Biochemist: The target is a putative quinol monooxygenase from Phyllobacteriaceae: MTSTVGWFIQAEIRSGKLDALKDLISEMCARSRDNEPGTIAYEWLISADGTTGHLHERYADSDAALTHLASFGENFAERFMPLVGALNMSVYGSPSEALSRELADMEPVYFEKVDGFAR

The starting antibody Fv, numbered sequentially along each chain, is: VH: QVQLQQSGPGLVKPSQTLSLTCGISGDSITEPLVFWNWLRQSPSRGLEWLGRTLPSSGVANDYAVSMKSRITINPDTSRNQFSLQLNSVTPEDTAVYYCARLDIGFFGVPKPRMDVWGRGTLVTVSS VL: QSVLTQPPSASGTPGQRVTISCSGSSSNIGSFSVNWYQQVPGKPPKLLIYYSDKRPSGVSDRFSGSKSGTSASLAISGLQSEDEADYYCEALDKSLDARVFGGGTKLTVL

In silico complex, binder last:
Amino acid sequence: MTSTVGWFIQAEIRSGKLDALKDLISEMCARSRDNEPGTIAYEWLISADGTTGHLHERYADSDAALTHLASFGENFAERFMPLVGALNMSVYGSPSEALSRELADMEPVYFEKVDGFAR
Amino acid sequence: QVQLQQSGPGLVKPSQTLSLTCGISGDSITEPLVFWNWLRQSPSRGLEWLGRTLPSSGVANDYAVSMKSRITINPDTSRNQFSLQLNSVTPEDTAVYYCARLDIGFFGVPKPRMDVWGRGTLVTVSS
Amino acid sequence: QSVLTQPPSASGTPGQRVTISCSGSSSNIGSFSVNWYQQVPGKPPKLLIYYSDKRPSGVSDRFSGSKSGTSASLAISGLQSEDEADYYCEALDKSLDARVFGGGTKLTVL
Repeated sequence: MTSTVGWFIQAEIRSGKLDALKDLISEMCARSRDNEPGTIAYEWLISADGTTGHLHERYADSDAALTHLASFGENFAERFMPLVGALNMSVYGSPSEALSRELADMEPVYFEKVDGFAR
Repeated sequence: QVQLQQSGPGLVKPSQTLSLTCGISGDSITEPLVFWNWLRQSPSRGLEWLGRTLPSSGVANDYAVSMKSRITINPDTSRNQFSLQLNSVTPEDTAVYYCARLDIGFFGVPKPRMDVWGRGTLVTVSS
Repeated sequence: QSVLTQPPSASGTPGQRVTISCSGSSSNIGSFSVNWYQQVPGKPPKLLIYYSDKRPSGVSDRFSGSKSGTSASLAISGLQSEDEADYYCEALDKSLDARVFGGGTKLTVL
């Protein structure tokens, strides 16, 4: 039974906030890279016109995802939320009940894994 | 209702180790996204955060920089408690020590921060 | 010295409105929300305000919080004798990688 989980978030970037968001992204990436071995992928992408952000995340299991959420909530959420408008979330894999409970307020769309690989 | 029960000796000699325990009722020490903290309060320095543990896998304890060389926080999941050890104490470590629960919020719904505290334990460091 | 600066005392008469300030820097209040605690002598701190302006269940709406720039304020309206206590502000500090507190404000109700 696979335990990996991941998600995609699309974020509207508020007018005039792109540079601040890029600075915060650098800080978030560094903290996760240095402290979260169970965060397998953490990739931020910005549209050419600077109005939309995409975030792709993958975790070794639901506990690794919860570890990341704790760090994000403790260190970044209050600086992040004023920089963005609408957020939309798609969740991949088989999240645990505890993880699903923490994600529920985002009203994500859930997708089960059919097949695939990553190196 | 979550409650925290502190225990430990109130007198410690200089250069020895201060050791306190915080028992948890009404919640599990392994609750995801809940940090378990130690703090202290003295007339000269006021309230100080000392550190916290999240006993879920993959998260290291975090300690105040000034305390890192002397402090250890140990969760004990089988007894649903967590402890504080502070080595090489001096009279400057005399304080009321508190444990506290911190529930971390995620997107959209902020949660109360440190809303549950132990009653406090006065620890005096004296010869 | 406390990382966050509060006046050491404040006072008011019953029914008045009192504000307590909390001054910080870009590494703490400028970056993170502010929490406020009430402490009656002999008791642990009690959370009054979190995320700068939100009240936990059971806390009177006479208490309110706000934040602007690197400063925060706790306001107590309709002052009552049981509001006499010490009040502390708190925030995360990204330079110290720690939660930091103000020195406290002793509120006297005259």

Structural biologist: All structures and outcomes here come from computation, not experimental measurement.

Biochemist: The first trial is heavy-chain S57M, in CDR-H2, where serine grazes target Thr67. Which way does binding move?

Structural biologist: Predicted binding deteriorates. No reliable pose emerges, so I can only suggest that methionine is too long here.

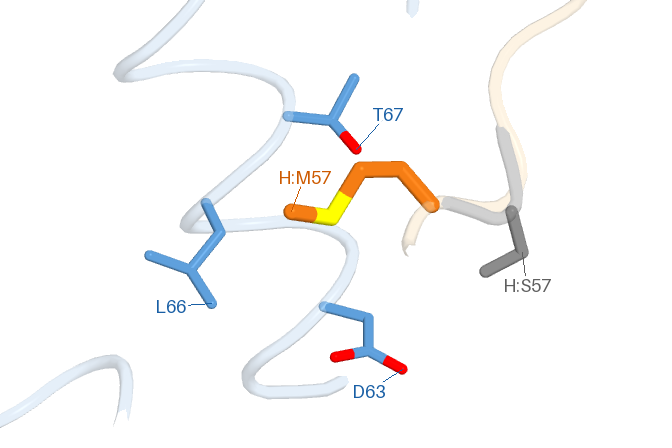
Heavy-chain S57M near target Asp63, Leu66 and Thr67, with the old side chain gray, the new one orange and target residues blue. Only one of the repeated predictions is pictured each time, with dashes for its possible hydrogen bonds; only those that persist from model to model count as bonds in the text.

Biochemist: Take heavy-chain L33G+I104V. Leu33 in CDR-H1 rests on target Leu69, Ala70 and Glu102, and Ile104 in CDR-H3 on Gly73 and Glu74. Does this help or hurt?

Structural biologist: It hurts predicted binding and leaves the placement uncertain. Both replacements remove nonpolar surface, and either could be responsible.

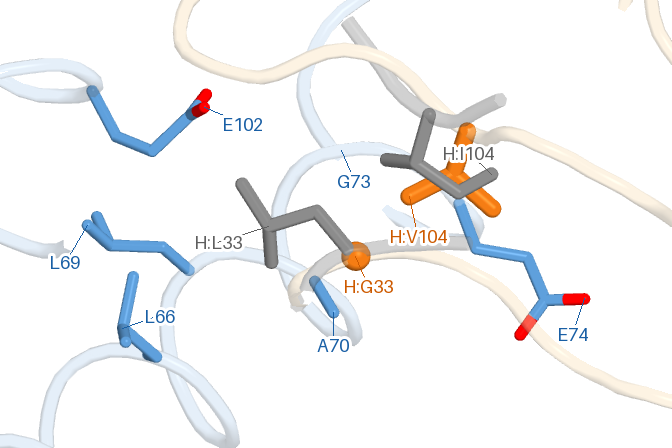
Heavy-chain L33G+I104V with target Leu66, Leu69, Ala70, Gly73, Glu74 and Glu102.

Biochemist: Heavy-chain Gly58 lightly brushes target Thr67. Is G58S tolerated?

Structural biologist: Yes, predicted affinity even improves, making this the incumbent. Ser58 has no steady target contact, but heavy-chain Leu54 now meets target Ala70, and light-chain Arg99 forms a salt bridge with target Glu74. Serine may act indirectly, by restraining the loop.

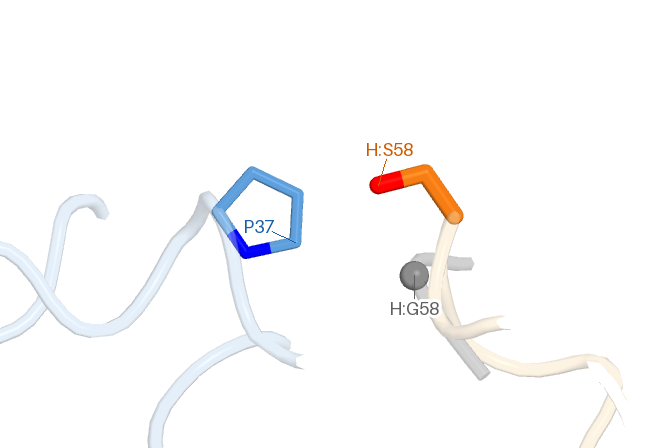
Heavy-chain G58S with target Pro37.

Biochemist: Light-chain Tyr51, in CDR-L2, lies against target Glu78. Would Y51E lose grip?

Structural biologist: Yes, its modelled grip loosens. Glu51 makes no lasting contact, and the heavy-chain Leu54 contact goes too. Swapping a broad ring for a negative charge beside Glu78 probably costs packing and adds repulsion.

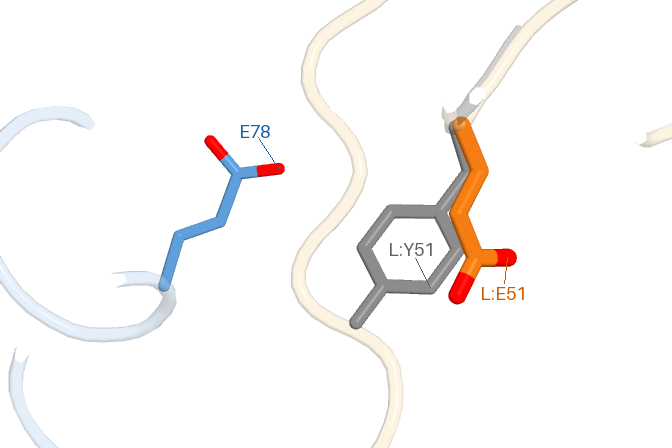
Light-chain Y51E with target Glu78.

Biochemist: In the incumbent, heavy-chain Ser57 touches and hydrogen-bonds to target Thr67, while Pro112 in CDR-H3 has no steady partner. Is heavy-chain S57E+P112S predicted to bind less well?

Structural biologist: Yes, much weaker binding is predicted, with no dependable pose. Glutamate may fit poorly where serine sat, or losing proline may loosen the loop.

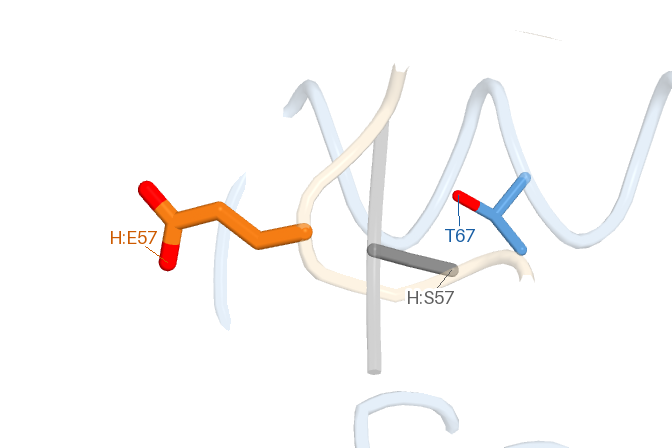
Heavy-chain S57E with target Thr67.

Biochemist: Heavy-chain Pro32, in CDR-H1, sits against target Leu66. Would P32I bind any differently?

Structural biologist: Yes, far more weakly in the prediction, which cannot place it confidently. Isoleucine is also nonpolar, so proline's compact shape or backbone constraint probably matters.

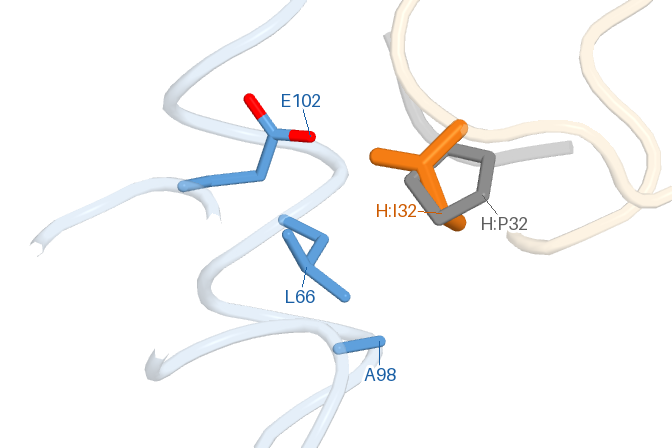
Heavy-chain P32I with target Leu66, Ala98 and Glu102.

Biochemist: Heavy-chain S57R+light-chain R99K changes the serine bonded to target Thr67 and the arginine paired with target Glu74. Which direction does binding take?

Structural biologist: Sharply downward, as computed, without a trustworthy pose. Lysine keeps the charge but not arginine's geometry. The effects are inseparable, though every longer residue at heavy-chain position 57 has accompanied a loss, suggesting limited room.

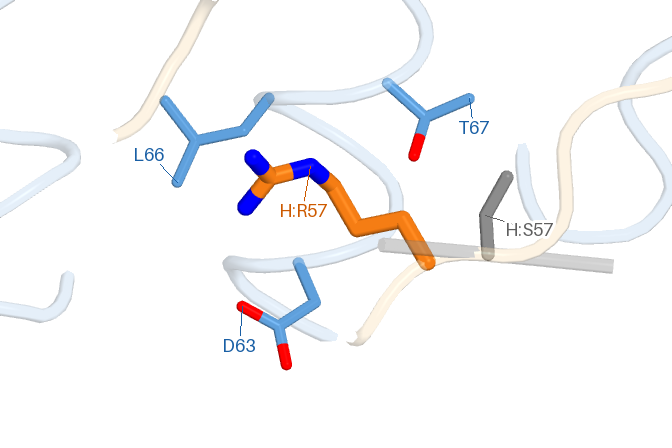
Heavy-chain S57R with target Asp63, Leu66 and Thr67.

Biochemist: Consider heavy-chain L33V+F107Y. Leu33 contacts target Leu69, Ala70 and Glu102; Phe107, in CDR-H3, contacts Glu102 and Asp105. Helpful or harmful?

Structural biologist: Very harmful to predicted binding, and the pose is unresolved. Valine may fall short of leucine's partners, or tyrosine's hydroxyl may be hard to accommodate.

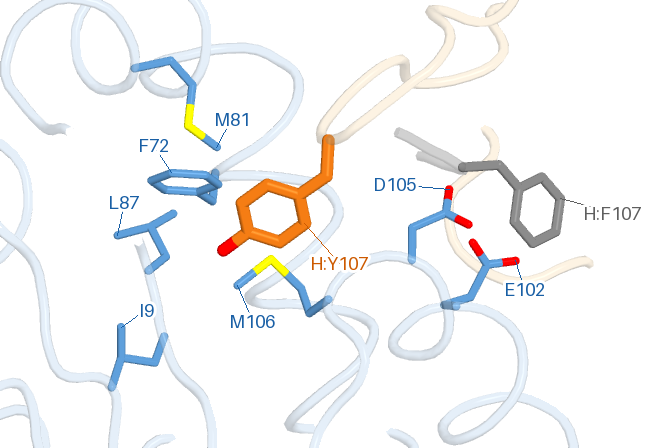
Heavy-chain F107Y, overlaid on the earlier design's pose, with target Ile9, Phe72, Met81, Leu87, Glu102, Asp105 and Met106.

Biochemist: Heavy-chain Phe35, in CDR-H1, lies on target Ala70 and Glu74. Is F35Y tolerated without losing affinity?

Structural biologist: Yes, predicted affinity rises greatly, and it becomes the incumbent. Tyr35 keeps only Ala70, heavy-chain Pro112 now meets target Glu74, and heavy-chain Leu54 leaves Ala70. A hydroxyl may suit these partly polar surroundings, but the contacts don't explain so large a gain.

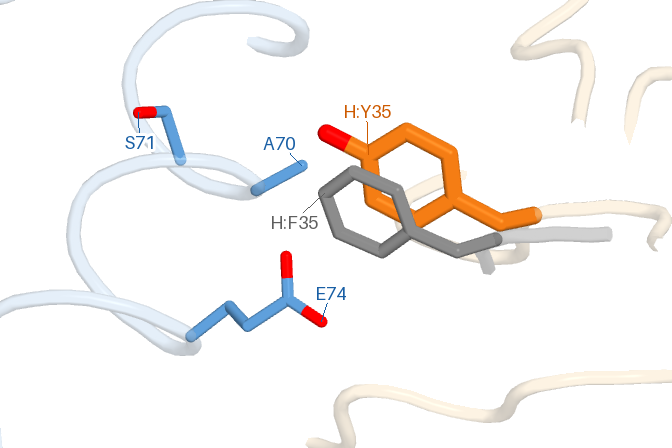
Heavy-chain F35Y with target Ala70, Ser71 and Glu74.

Biochemist: Heavy-chain Ser56, in CDR-H2, skims target Asp63, and Pro112 leans on Glu74. Would heavy-chain S56T+P112N lose grip?

Structural biologist: No, its modelled grip tightens, and both replacements carry forward. Thr56 brushes target Asp63, Leu66 and Thr67, while Asn112 hydrogen-bonds to the Gly73 backbone. Heavy-chain Val59, Ile104 and Phe107 gain target Pro37, Ala70 and Met81 respectively, as heavy-chain Pro110 loses its contacts. Asparagine's amide offers a bond that proline cannot, though neither replacement is isolated.

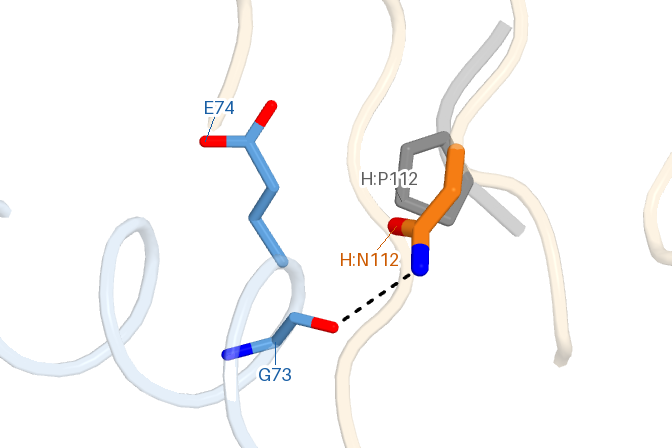
Heavy-chain P112N with target Gly73 and Glu74.

Biochemist: In CDR-L1, light-chain Phe32 rests on target Asn75, and Ser33 makes a backbone hydrogen bond with Glu78. Would you expect light-chain F32N+S33V to bind less well?

Structural biologist: No, better binding is expected, so this becomes the incumbent. Asn32 only grazes target Glu74, Asn75 and Glu78, while Val33 nestles against Glu78. Heavy-chain Ser57 and Val59 engage target Thr67, Val59 leaving Pro37, and heavy-chain Asn112 bonds to the target's Glu74 backbone. The benefit may come from the whole interface resettling.

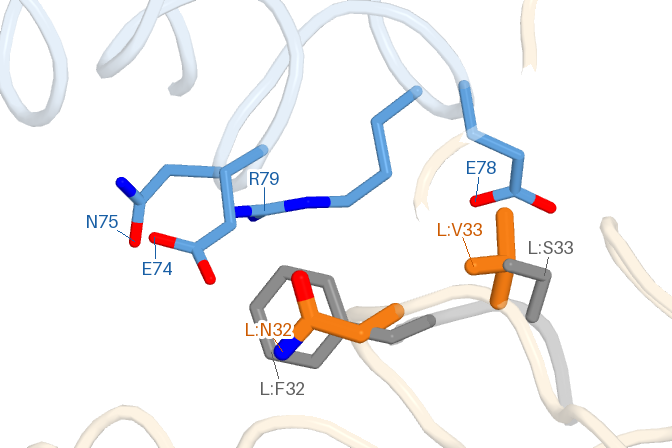
Light-chain F32N+S33V with target Glu74, Asn75, Glu78 and Arg79.

Biochemist: Heavy-chain Leu33 now spans target Leu66, Leu69, Ala70 and Glu102, and Ser58 just reaches Thr67. Would heavy-chain L33H+S58Y bind differently?

Structural biologist: Yes, more weakly, the model says. Tyr58 spreads over target Gly38, Asp61, Asp63, Ala64 and Thr67, hydrogen-bonding to Asp61, and neighboring hydrogen bonds rearrange. But His33 merely brushes Glu102, heavy-chain Pro32 loses that residue, and heavy-chain Ser57 trades Thr67 for Asp63. The added contacts may not repay the lost nonpolar packing.

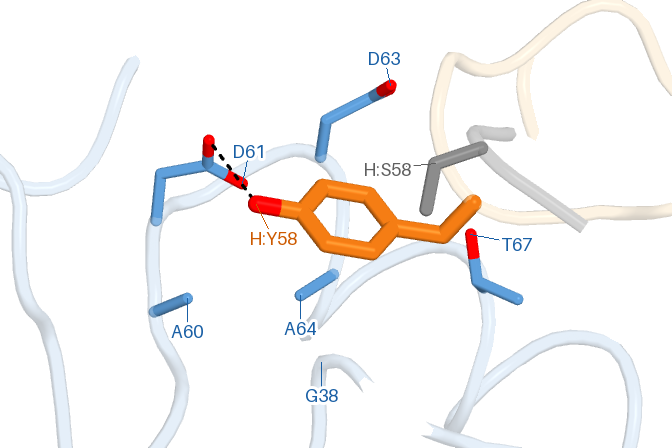
Heavy-chain S58Y with target Gly38, Ala60, Asp61, Asp63, Ala64 and Thr67.

Biochemist: In CDR-H3, heavy-chain Gly105 and Gly108 skim target Gly73 and Asp105 respectively. Which way does heavy-chain G105A+G108P shift binding?

Structural biologist: Predicted binding is about the same, so the incumbent stays. Ala105 has no steady partner, Pro108 rests on target Asp105, and heavy-chain Phe106 gains target Gly73, Ala77 and Met81. Heavy-chain Leu33, Tyr35 and Ser57 give up some packing, perhaps cancelling the gains.

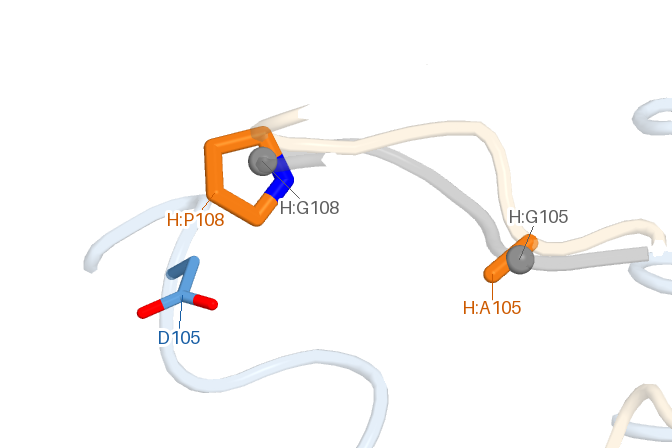
Heavy-chain G105A+G108P with target Asp105.

Biochemist: Heavy-chain L33G+N112T changes the leucine on target Leu66, Leu69, Ala70 and Glu102, and the asparagine bonded to the Glu74 backbone. Does it help or hurt?

Structural biologist: It hurts predicted binding badly. Gly33 scarcely reaches Ala70, and Thr112 brushes Gly73 and Glu74 without the hydrogen bond. Heavy-chain Phe107 trades target Met81 for Leu69, and light-chain Tyr51 loses a bond to the target's Glu78 backbone. Lost packing and lost bonding could both contribute.

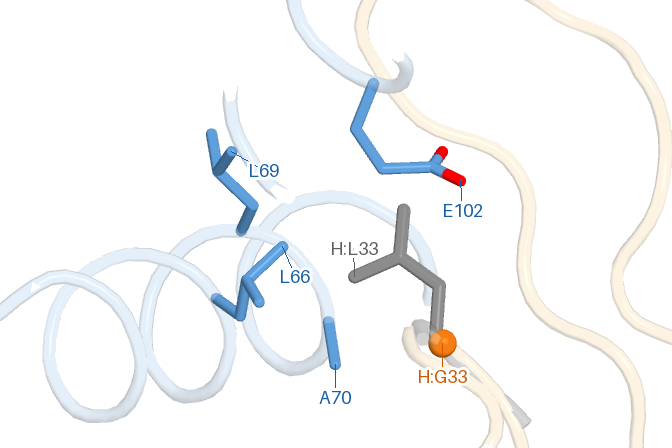
Heavy-chain L33G with target Leu66, Leu69, Ala70 and Glu102.

Biochemist: Which design is best overall?

Structural biologist: The one carrying heavy-chain F35Y+S56T+G58S+P112N and light-chain F32N+S33V. It has a confidently modelled interface and is predicted to bind far better than the start: VH: QVQLQQSGPGLVKPSQTLSLTCGISGDSITEPLVYWNWLRQSPSRGLEWLGRTLPTSSVANDYAVSMKSRITINPDTSRNQFSLQLNSVTPEDTAVYYCARLDIGFFGVPKNRMDVWGRGTLVTVSS VL: QSVLTQPPSASGTPGQRVTISCSGSSSNIGSNVVNWYQQVPGKPPKLLIYYSDKRPSGVSDRFSGSKSGTSASLAISGLQSEDEADYYCEALDKSLDARVFGGGTKLTVL

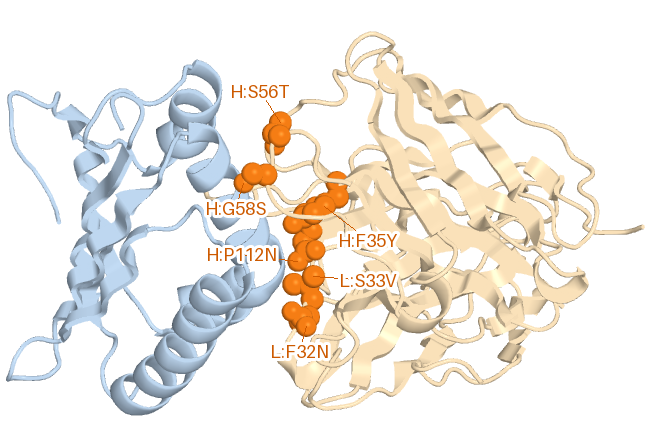
The whole final complex, with the target pale blue, the binder pale orange and side chains that differ from the start as orange spheres.

Biochemist: What does this target want from a binder?

Structural biologist: The predictions favor nonpolar packing on its largely helical face. Heavy-chain Pro32 and Leu33 cover the patch around target Leu66, Leu69 and Ala70, with Tyr35 and Ile104 also on Ala70. Heavy-chain Phe106 meets target Leu69 and Phe72, and Phe107 reaches Met81, Leu87 and Met106.

Around that, they favor a small hydrogen-bonding residue, heavy-chain Ser57, at target Thr67. Target Glu74 takes positive charges from heavy-chain Arg52 and light-chain Arg99, plus a backbone bond from heavy-chain Asn112. Target Glu78 takes packing from light-chain Val33 and Tyr51 and a salt bridge from light-chain Lys67. Light-chain Lys94 and Asp97 pair with target Glu27 and Arg31.

They disfavor long side chains at heavy-chain position 57, isoleucine in place of heavy-chain Pro32, and an acid at light-chain position 51. They also favor keeping heavy-chain Leu33: every variant replacing it fares worse, although each carries another replacement too.